# An antibody Fv against a Glomerellales 8-oxo-dGTP diphosphatase

The target was 8-oxo-dGTP diphosphatase from Glomerellales, or possibly one domain of it: MEFLTMSKLEVQNRTNAGADKSDHASIDKITVGAAIIRNTDGCNEILLLKRNADEAYYPNVFEIPGGKVDAQDTCIRDAIVREVVEETGLQVSAITAALPPMRYTTRKTTRDAAGTEVVIERQALQLSYIVSIDPEQGMNFIVNKNEHSMGRWVGLESLQGVDMTDEMRRIVLVALRTT

The starting binder was an antibody Fv: VH: EVKLHQSGAELVNPGASVKISCKAPGYGFTRHKMEWVKQRPGHGLEWIGEINPAKGIANYNEKFKDKATFTADTSSNTAYMQLSSLTSDDSAVYYCAKQDFAYWGQGTTVTVSS VL: DIELTQSPSSMYASLGERVTITCKASQDIFFSLNWFQQKPGKSPKTLIYHIDYLLDGVPSRFSGSGSGQDYSLIISSLEFEDMGIYYCLQLFDFPRTFGGGTKLELK

The predicted pose of the binder on its target:
């Protein structure tokens, strides 16, 4: 919860200043995720979006709404609200719980001053939260086809049959159990 | 159900290297990391590390970073672990696992001769 | 590293008994815990994925529960085939770590 009012830079400074994590590389990239949960007849369901078939990584895989923190986002809360609106048309009314942060490594190919191709491993941090939607709007989402091919409400009993990365599945399971 | 098939038992000399294979079904190979685990009597189970076949990125337990090297071949849906500079402490059963350890390989016994 | 402490390390139980095995983590692991069984000379077989999610083919007498640092595996009515060693495994942080095991033997 404390990261919500921090900028990307403030989060990076906070996490990179941890001396007890000296064997961790500095965080270069921050992404956000929003767990949107509805209750239908006592059963909680989470909104998952299917990645487009033309994605370079994990085509046709389901994930929670979210994305990269932009330079124009003043804080993590603003990034979450922006991504949810952009991807689903839903208006976030509150952020109700933090989910455990997830670190992961990405690979970037770049060129040095001599023009030699070099591979740099980068560290990323995903910050995910359970959010509530403006009750006057309801839970009717609209998929942004530039980002995702479809959206689906999924409960615990059907989750095993949904194609997700292992990391995303862990986040989703925590979200469904926390609510 | 995911079936993981590991290469057969190895009897090797000290100082040598060994390469263990783990073949997975083609569907979903790049969706899930391949995990590697060491088991010895009296030492329990130890996580060696994992490889993300989609990105070719490995994450090693610090304890094994100078011992193990992971690769993956997406064309054959096979992950590999190479163990280098073998000693008697490396004699163990080695397992691969997938989908956050939902499914395990049958194990590969490595015996380092004296 | 996150330490997992299993209790008991071994136990005897009679057929039809309710068996409870516990796993305590050194910090909150946010439900990221698996249970698996290993019989002598066999590979591990995961029973429960992420605290209470039974894998296909796992009998319904197995269940899991817990939160925070404290997790349990429950066998509602012990059967002969349930003998073996049970392990917990945390998936919250690196390195992944295992409990020391609980050996379950017939009384």
């Amino acid at each position: 919860m404390e990261f919500l009012t921090m900028s990307k830079l403030e989060v990076q400074n906070r996490t990179n200043a941890g001396a007890d994590k000296s064997d961790h590389a500095s965080i270069d990239k921050i992404t956000v995720g929003a767990a949107i949960i509805r209750n239908t007849d006592g059963c909680n369901e989470i909104l998952l979006l299917k990645r487009n078939a033309d994605e370079a990584y994990y085509p046709n895989v389901f994930e929670i709404p979210g994305g990269k923190v932009d330079a124009q986002d003043t804080c993590i809360r603003d990034a979450i609200v922006r991504e949810v609106v952009e991807e689903t048309g839903l208006q976030v009314s509150a952020i109700t719980a933090a989910l455990p942060p997830m670190r992961y490594t990405t690979r970037k190919t770049t060129r040095d001053a001599a023009g030699t191709e070099v591979v740099i491993e980068r560290q990323a941090l995903q910050l995910s939260y359970i959010v509530s939607i403006d009750p006057e709007q309801g839970m009717n989402f609209i998929v942004n086809k530039n980002e995702h091919s479809m959206g689906r409400w999924v409960g615990l009993e059907s989750l095993q049959g949904v194609d997700m990365t292992d990391e995303m599945r862990r986040i989703v399971l925590v979200a469904l159990r926390t609510t | 159900e995911v079936k993981l098939h590991q290469s057969g038992a190895e009897l090797v000399n000290p100082g040598a290297s060994v390469k263990i294979s783990c073949k997975a079904p083609g569907y979903g190979f790049t969706r899930h990391k391949m995990e590697w685990v060491k088991q010895r009597p009296g030492h329990g189970l130890e996580w060696i590390g994992e490889i993300n076949p989609a990105k070719g990125i490995a994450n090693y337990n610090e304890k094994f970073k100078d011992k193990a090297t992971f690769t993956a071949d997406t064309s054959s849906n096979t992950a590999y672990m190479q163990l280098s500079s073998l000693t008697s402490d490396d004699s163990a059963v080695y397992y691969c696992a997938k989908q956050d350890f939902a499914y395990w390989g049958q194990g590969t016994t490595v015996t380092v001769s004296s | 590293d996150i330490e997992l402490t299993q209790s008991p390390s071994s136990m005897y139980a009679s057929l039809g008994e309710r068996v409870t095995i516990t796993c305590k983590a050194s910090q909150d692991i946010f439900f990221s815990l698996n249970w698996f069984q290993q019989k002598p000379g066999k590979s591990p077989k995961t029973l429960i994925y992420h605290i209470d999610y039974l894998l296909d083919g796992v009998p319904s007498r197995f269940s899991g529960s817990g939160s925070g640092q404290d997790y349990s595996l429950i066998i509602s009515s012990l059967e002969f085939e349930d003998m073996g060693i049970y392990y917990c495994l945390q998936l919250f942080d690196f390195p992944r770590t295992f409990g020391g095991g609980t050996k379950l033997e017939l009384k």

The site included a helical face running from Asp166 to Thr178, loops bearing Tyr57, Tyr58, Pro100, Gln160 and Asp163, and a strand carrying Thr105 through Arg107. Antibody residues are labelled heavy or light and numbered sequentially along each chain; unlabelled residues belong to the target.

All structures and effects on binding were calculated, and none was measured. Each round mutated the baseline, the best design up to that point.

## Around the helical face and the strand

Round 1 combined light Tyr49→Leu and light Leu91→Ala. The framework tyrosine had rested against Arg169, while the CDR-L3 leucine grazed Arg170. Predicted affinity was essentially unchanged, and the baseline stayed. Light Leu49 had no lasting partner, and light Ala91 made a backbone hydrogen bond to Arg170. Losses elsewhere, including the backbone bond from heavy Lys33 to Asp166, may have offset that gain.

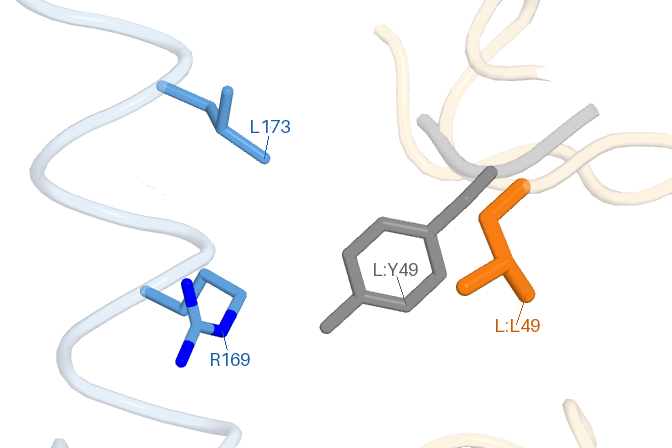
Light Tyr49→Leu is shown near Arg169 and Leu173, with the old side chain gray, the new one orange and target residues blue. In every panel, a dashed line is a polar contact in that particular model; a bond that most other predictions lack is treated as absent in the text.

Round 2 introduced light Asp52→Asn, light Tyr53→His and light Asp93→Asn. Light Asp52 had formed a salt bridge with Arg177, light Tyr53 lay against Gln160, and light Asp93 had no regular contact. The calculation strongly disfavored the variant, and it was dropped. It could not be placed reliably on the target. Removing the charge opposite Arg177 was a plausible cause, though never tested alone.

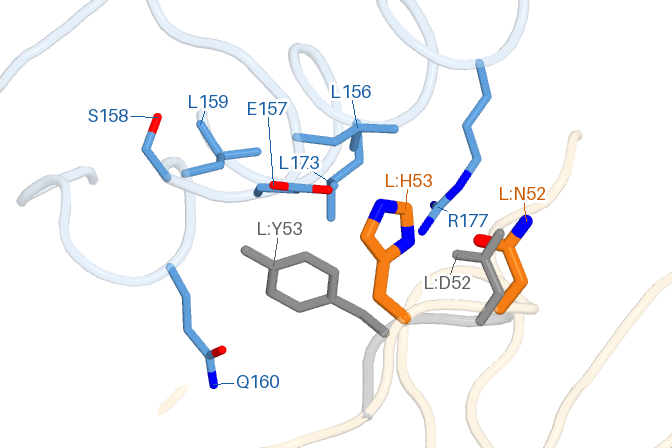
Light Tyr53→His and light Asp52→Asn are overlaid on the earlier pose, near Leu156, Gln160, Leu173 and Arg177.

Round 3 tried heavy Ile57→Val, heavy Asp100→Gly and light Leu55→Ile. The isoleucine had lain along Thr105, Thr106 and Arg107, the aspartate paired with Arg170 while pressing against Asp166, and the leucine brushed Gln160. By the model, this variant was far less likely to bind, and it was discarded. No dependable pose emerged. Glycine would both remove a salt bridge and loosen CDR-H3, which may have contributed.

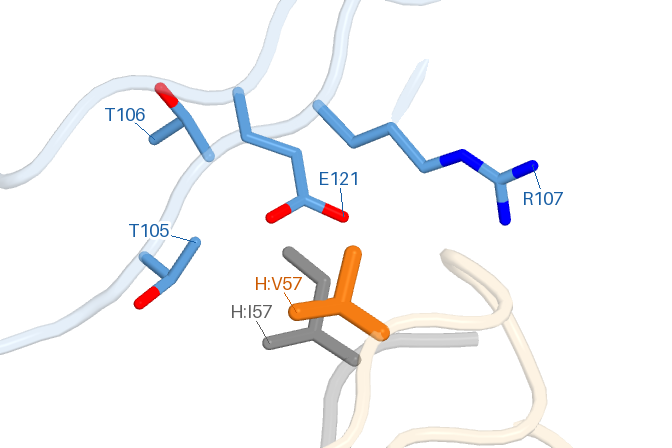
Heavy Ile57→Val is shown with Thr105, Thr106, Arg107 and Glu121.

Round 4 made heavy Lys55→Glu, light Tyr53→Arg and light Leu91→Asp. The lysine had leaned on Tyr57 and made a backbone hydrogen bond to Arg107; the tyrosine met Gln160, and the leucine just reached Arg170. The set was expected to reduce affinity sharply and was rejected. With three charge changes and no trustworthy placement, the cause could not be assigned.

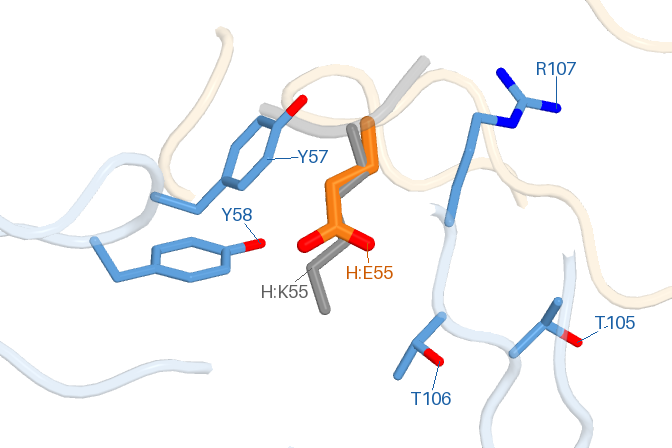
Heavy Lys55→Glu appears beside Tyr57, Tyr58 and Thr105 through Arg107.

Round 5 joined heavy Ile57→Val to light Tyr49→Asp and light Tyr53→Asp, replacing residues that touched the strand, Arg169 and Gln160, respectively. The calculation disfavored it, leaving the baseline in place. Heavy Val57 still met Thr105 and Arg107 and reached Glu121, but neither aspartate held a target contact. Exchanging broad aromatic rings for short, charged groups probably cost useful packing.

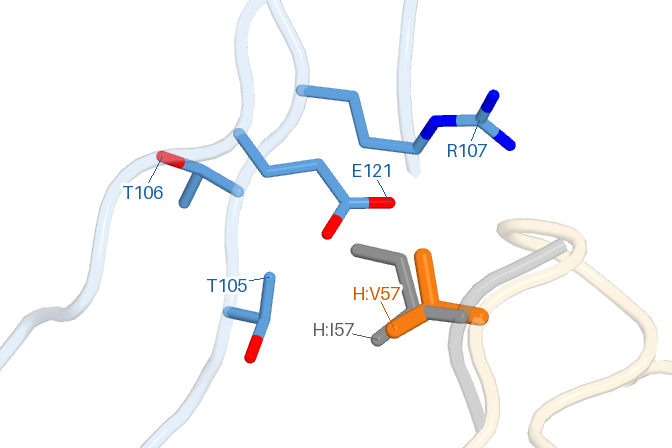
Heavy Ile57→Val is drawn against Thr105 through Arg107 and Glu121.

## The heavy-chain loops and the surroundings of Arg170

Round 6 tested heavy Ala102→Gln alone, at a CDR-H3 position with no persistent target contact. It was expected to enhance affinity and became the baseline. The glutamine only skimmed Gln160, which hardly explained the gain. The effect may have been indirect: light Tyr49 gained packing with Leu173, and light His50 gained packing and a hydrogen bond with Arg177. However, light His50 stopped packing against Arg170, and heavy Arg31 lost its bond to the Pro59 backbone.

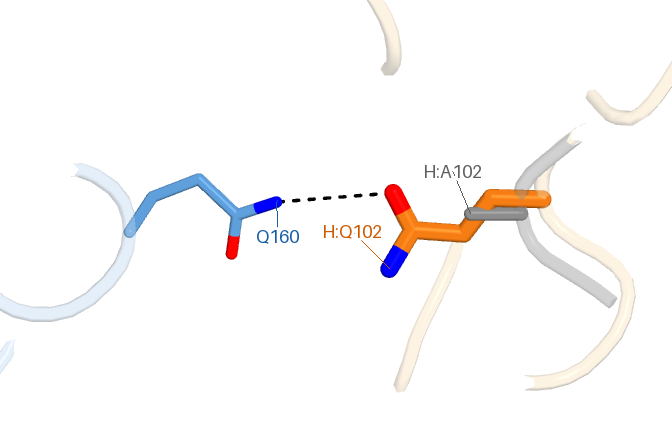
Heavy Ala102→Gln is shown with Gln160.

Round 7 combined heavy Lys55→Ile, heavy Ile57→Val and light Leu91→Phe. The two CDR-H2 residues had covered Tyr57 and the strand, while the leucine made only glancing contact with Arg170. The calculation favored the set, and all three were carried forward. Heavy Ile55 kept the lysine's contacts and added packing against Thr106 and Arg107, heavy Val57 retained Thr105 and Arg107, and light Phe91 settled against Arg170. Heavy Glu50 also no longer sat close to the like-charged Glu167. Branched aliphatic groups can fit against threonines, and aromatic rings against arginine, so better packing was a likely reason, although no single mutation could be credited.

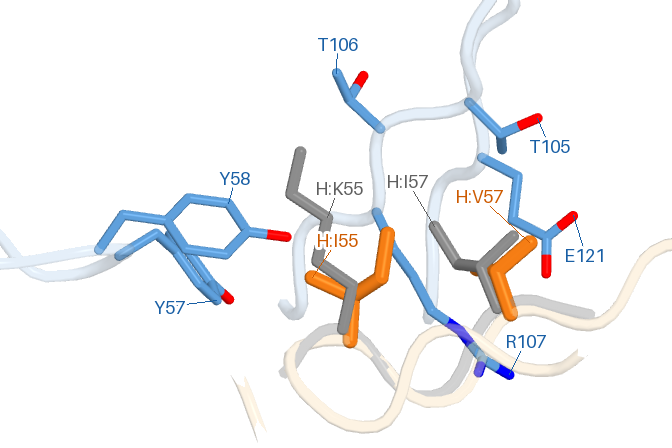
Heavy Lys55→Ile and heavy Ile57→Val appear with Tyr57, Tyr58, Thr105 through Arg107 and Glu121.

Round 8 made light Arg96→Tyr, replacing a positive charge that had sat near the positive Arg170. The model found binding about equally likely, so the mutation was not kept. The tyrosine hydrogen-bonded to Arg170, but heavy Asp100 lost its packing there, perhaps cancelling the benefit.

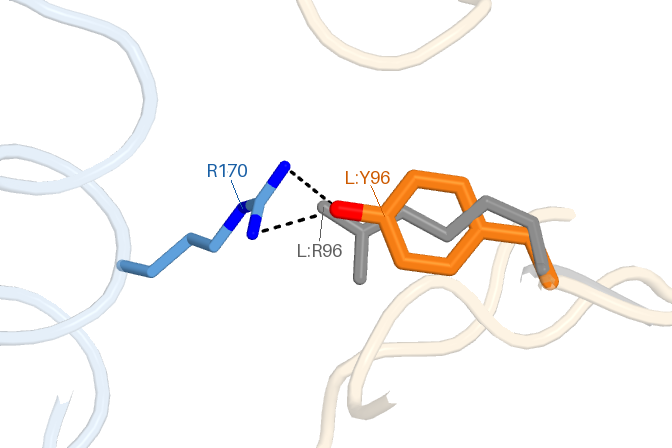
Light Arg96→Tyr is shown beside Arg170.

Round 9 paired heavy Thr30→Met with heavy Ala54→Met. The threonine had grazed Tyr58, and the alanine sat against it. Predicted affinity hardly moved, and the baseline stood. Heavy Met30 remained marginal, while heavy Met54 reached both Tyr57 and Tyr58. The extra contact may only have repaid the cost of ordering a flexible side chain.

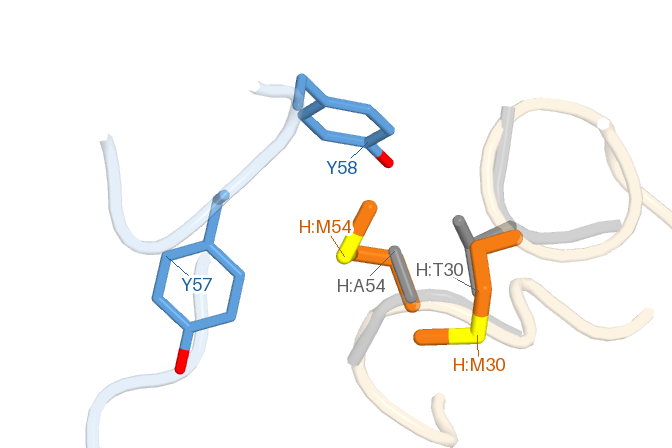
Heavy Ala54→Met and heavy Thr30→Met are drawn with Tyr57 and Tyr58.

Round 10 tested heavy Asp100→Ser alone. The aspartate had formed a salt bridge with Arg170 but also lay against the negative Asp166. The mutation was expected to reduce affinity greatly and was rejected. Serine retained only a faint contact with Asp166. In this baseline, the interaction with Arg170 apparently outweighed any repulsion between the acids.

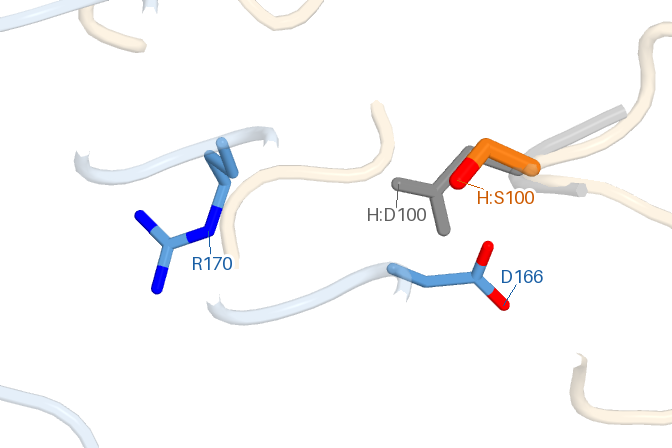
Heavy Asp100→Ser is shown with Asp166 and Arg170.

## CDR-H1 and the Asp163 loop

Round 11 introduced heavy Arg31→His and light Phe91→Asp. The arginine had packed against Val61 and Asp163, formed a salt bridge with the latter, and regained its Pro59 backbone bond in round 7. The phenylalanine lay against Arg170. The variant was less likely to bind, by the model, and was set aside. Heavy His31 kept the packing and hydrogen-bonded to Asp163, but light Asp91 scarcely reached Arg170, and light Phe92 left Pro100. Losing the ring may have mattered, since the opposite charge that replaced it formed no salt bridge with Arg170.

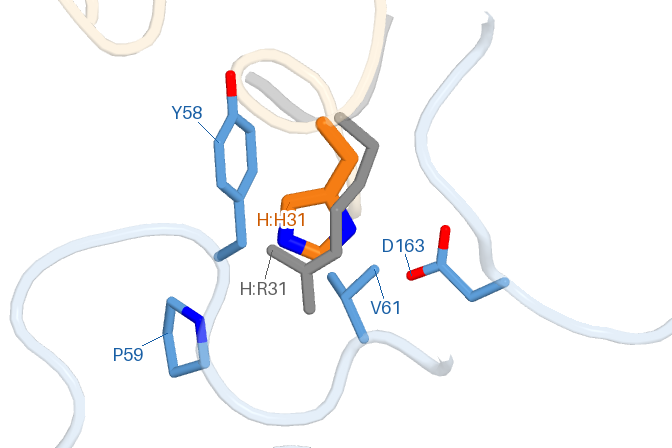
Heavy Arg31→His appears among Tyr58, Pro59, Val61 and Asp163.

Round 12 combined heavy Arg31→Ile with light Leu55→Met. The arginine had engaged Pro59, Val61 and Asp163, whereas the leucine had no stable contact. The pair was favored by the calculation and became the baseline. Heavy Ile31 packed against Val61 and Asp163 without the polar bonds, suggesting that packing sufficed there. Light Met55 found no steady partner, but nearby light Tyr53 gained Leu173 and a hydrogen bond to the Leu156 backbone. Light Phe30 reached Val174, while light Tyr49 lost its packing on the helix. This rearrangement may have supplied the gain, and either mutation could have prompted it.

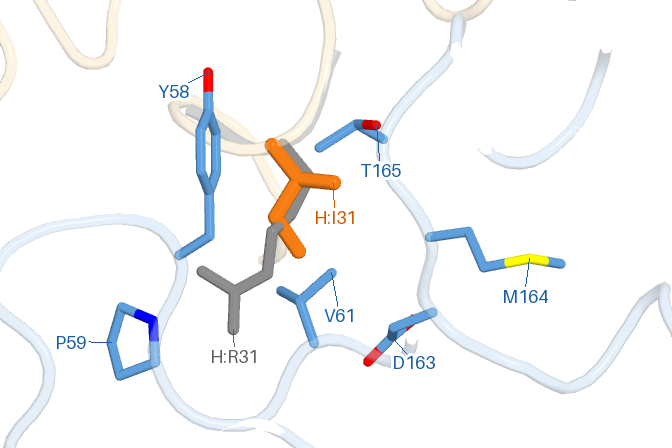
Heavy Arg31→Ile is shown with Tyr58, Pro59, Val61 and Asp163 through Thr165.

## The light-chain loops and their heavy-chain neighbors

Round 13 changed CDR-L1 with light Phe30→Leu, light Phe31→Asp and light Ser32→Lys. The first ring had touched Pro100 and Val174, the second Val174 and Arg177, and the serine brushed Arg170. The calculation heavily disfavored the variant, and it was dropped. Its binding position was too uncertain to interpret. Stripping rings from a nonpolar patch and adding a positive charge near Arg170 were both possible causes.

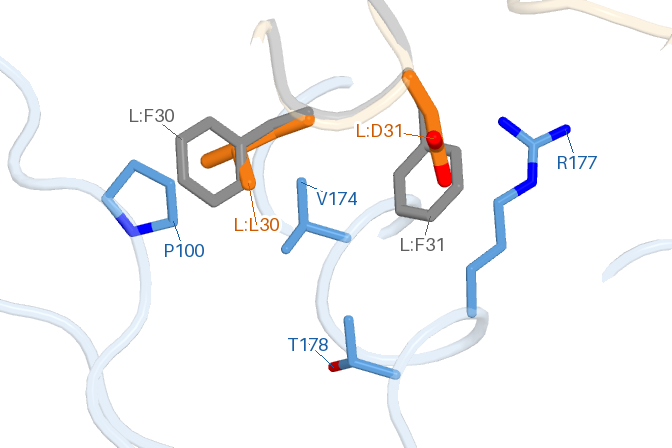
Light Phe30→Leu and light Phe31→Asp are superimposed on the earlier pose, near Pro100, Val174, Arg177 and Thr178.

Round 14 made heavy Asn52→Thr, heavy Gln99→Glu and light Arg96→Ser. The asparagine had hydrogen-bonded to Tyr58, the glutamine grazed Asp166, and the arginine sat near Arg170. The set was expected to reduce affinity and was not adopted. Heavy Thr52 lacked the hydrogen bond, heavy Glu99 stayed at the edge of Asp166, and light Ser96 had no consistent contact. The lost bond and added acid may have outweighed any relief of repulsion at Arg170.

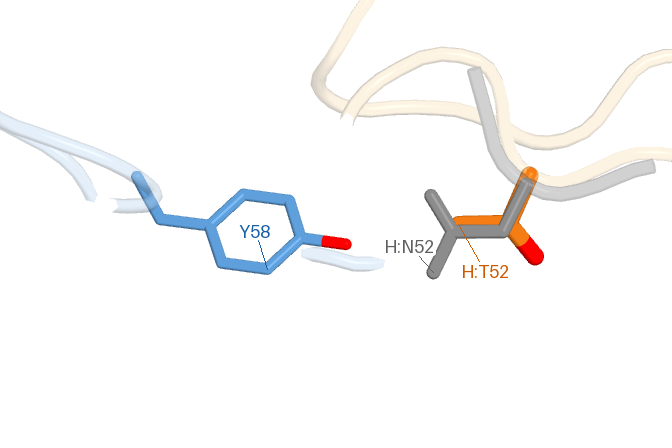
Heavy Asn52→Thr is drawn beside Tyr58.

Round 15 combined heavy Asp100→Ser, light Ile51→Ala and light Tyr53→Leu. The aspartate had touched Asp166 and paired with Arg170, the isoleucine rested on Arg177, and the tyrosine engaged Leu156, Gln160 and Leu173. Predicted affinity was about level, and the baseline was retained. Heavy Ser100 only brushed Asp166, light Ala51 lost Arg177, and light Leu53 kept just Leu173. However, light Phe91 and light Phe92 gained backbone hydrogen bonds to Arg170. These may have replaced the salt bridge whose loss accompanied the large drop in round 10.

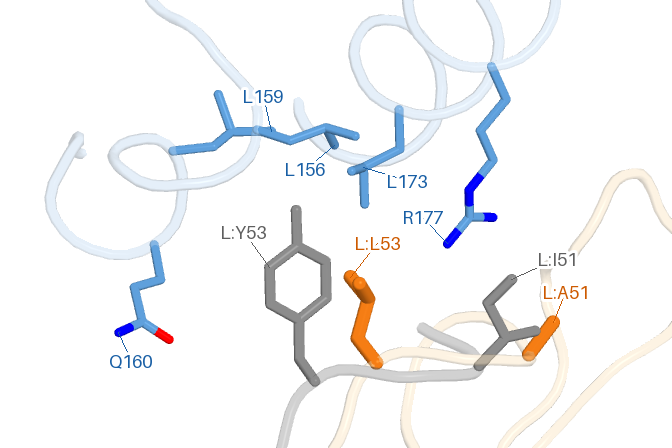
Light Tyr53→Leu and light Ile51→Ala appear with Leu156, Leu159, Gln160, Leu173 and Arg177.

## The whole interface

The best design was the one from round 12: VH: EVKLHQSGAELVNPGASVKISCKAPGYGFTIHKMEWVKQRPGHGLEWIGEINPAIGVANYNEKFKDKATFTADTSSNTAYMQLSSLTSDDSAVYYCAKQDFQYWGQGTTVTVSS VL: DIELTQSPSSMYASLGERVTITCKASQDIFFSLNWFQQKPGKSPKTLIYHIDYLMDGVPSRFSGSGSGQDYSLIISSLEFEDMGIYYCLQFFDFPRTFGGGTKLELK

It carried heavy Arg31→Ile, heavy Lys55→Ile, heavy Ile57→Val, heavy Ala102→Gln, light Leu55→Met and light Leu91→Phe. The calculation strongly favored it over the start and placed its interface with confidence.

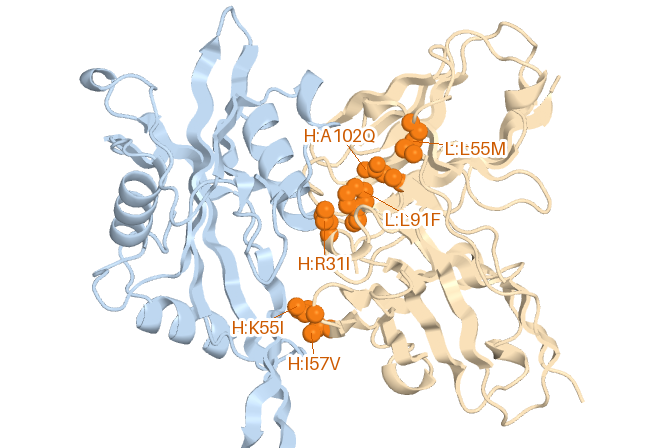
The whole final complex shows the target in pale blue and the binder in pale orange, with mutated side chains as orange spheres.

The predictions favored a binder that gave the target's helical arginines suitable partners. Arg170 took an acid at heavy 100 and an aromatic ring at light 91, although backbone hydrogen bonds seemed able to stand in for the acid. Arg177 paired with an acid at light 52. Around them, aromatic residues at light 30, 31, 53 and 92 covered Pro100, Leu173 and Val174.

On the heavy side, the favored designs had branched nonpolar residues at heavy 31, 55 and 57, facing Val61, Tyr57 and the strand. They kept polar links from heavy Asn52 to Tyr58, heavy His32 to Asp166 and heavy Lys33 to Glu167, though the latter two were never varied. Glutamine at heavy 102 was the only substitution favored in isolation.

The predictions argued against leaving Arg170 without a polar partner and against replacing packed rings with short acids, although the evidence on rings came from combined mutations. Adding bulk near Tyr58 or simply removing the like charge beside Arg170 brought no predicted gain.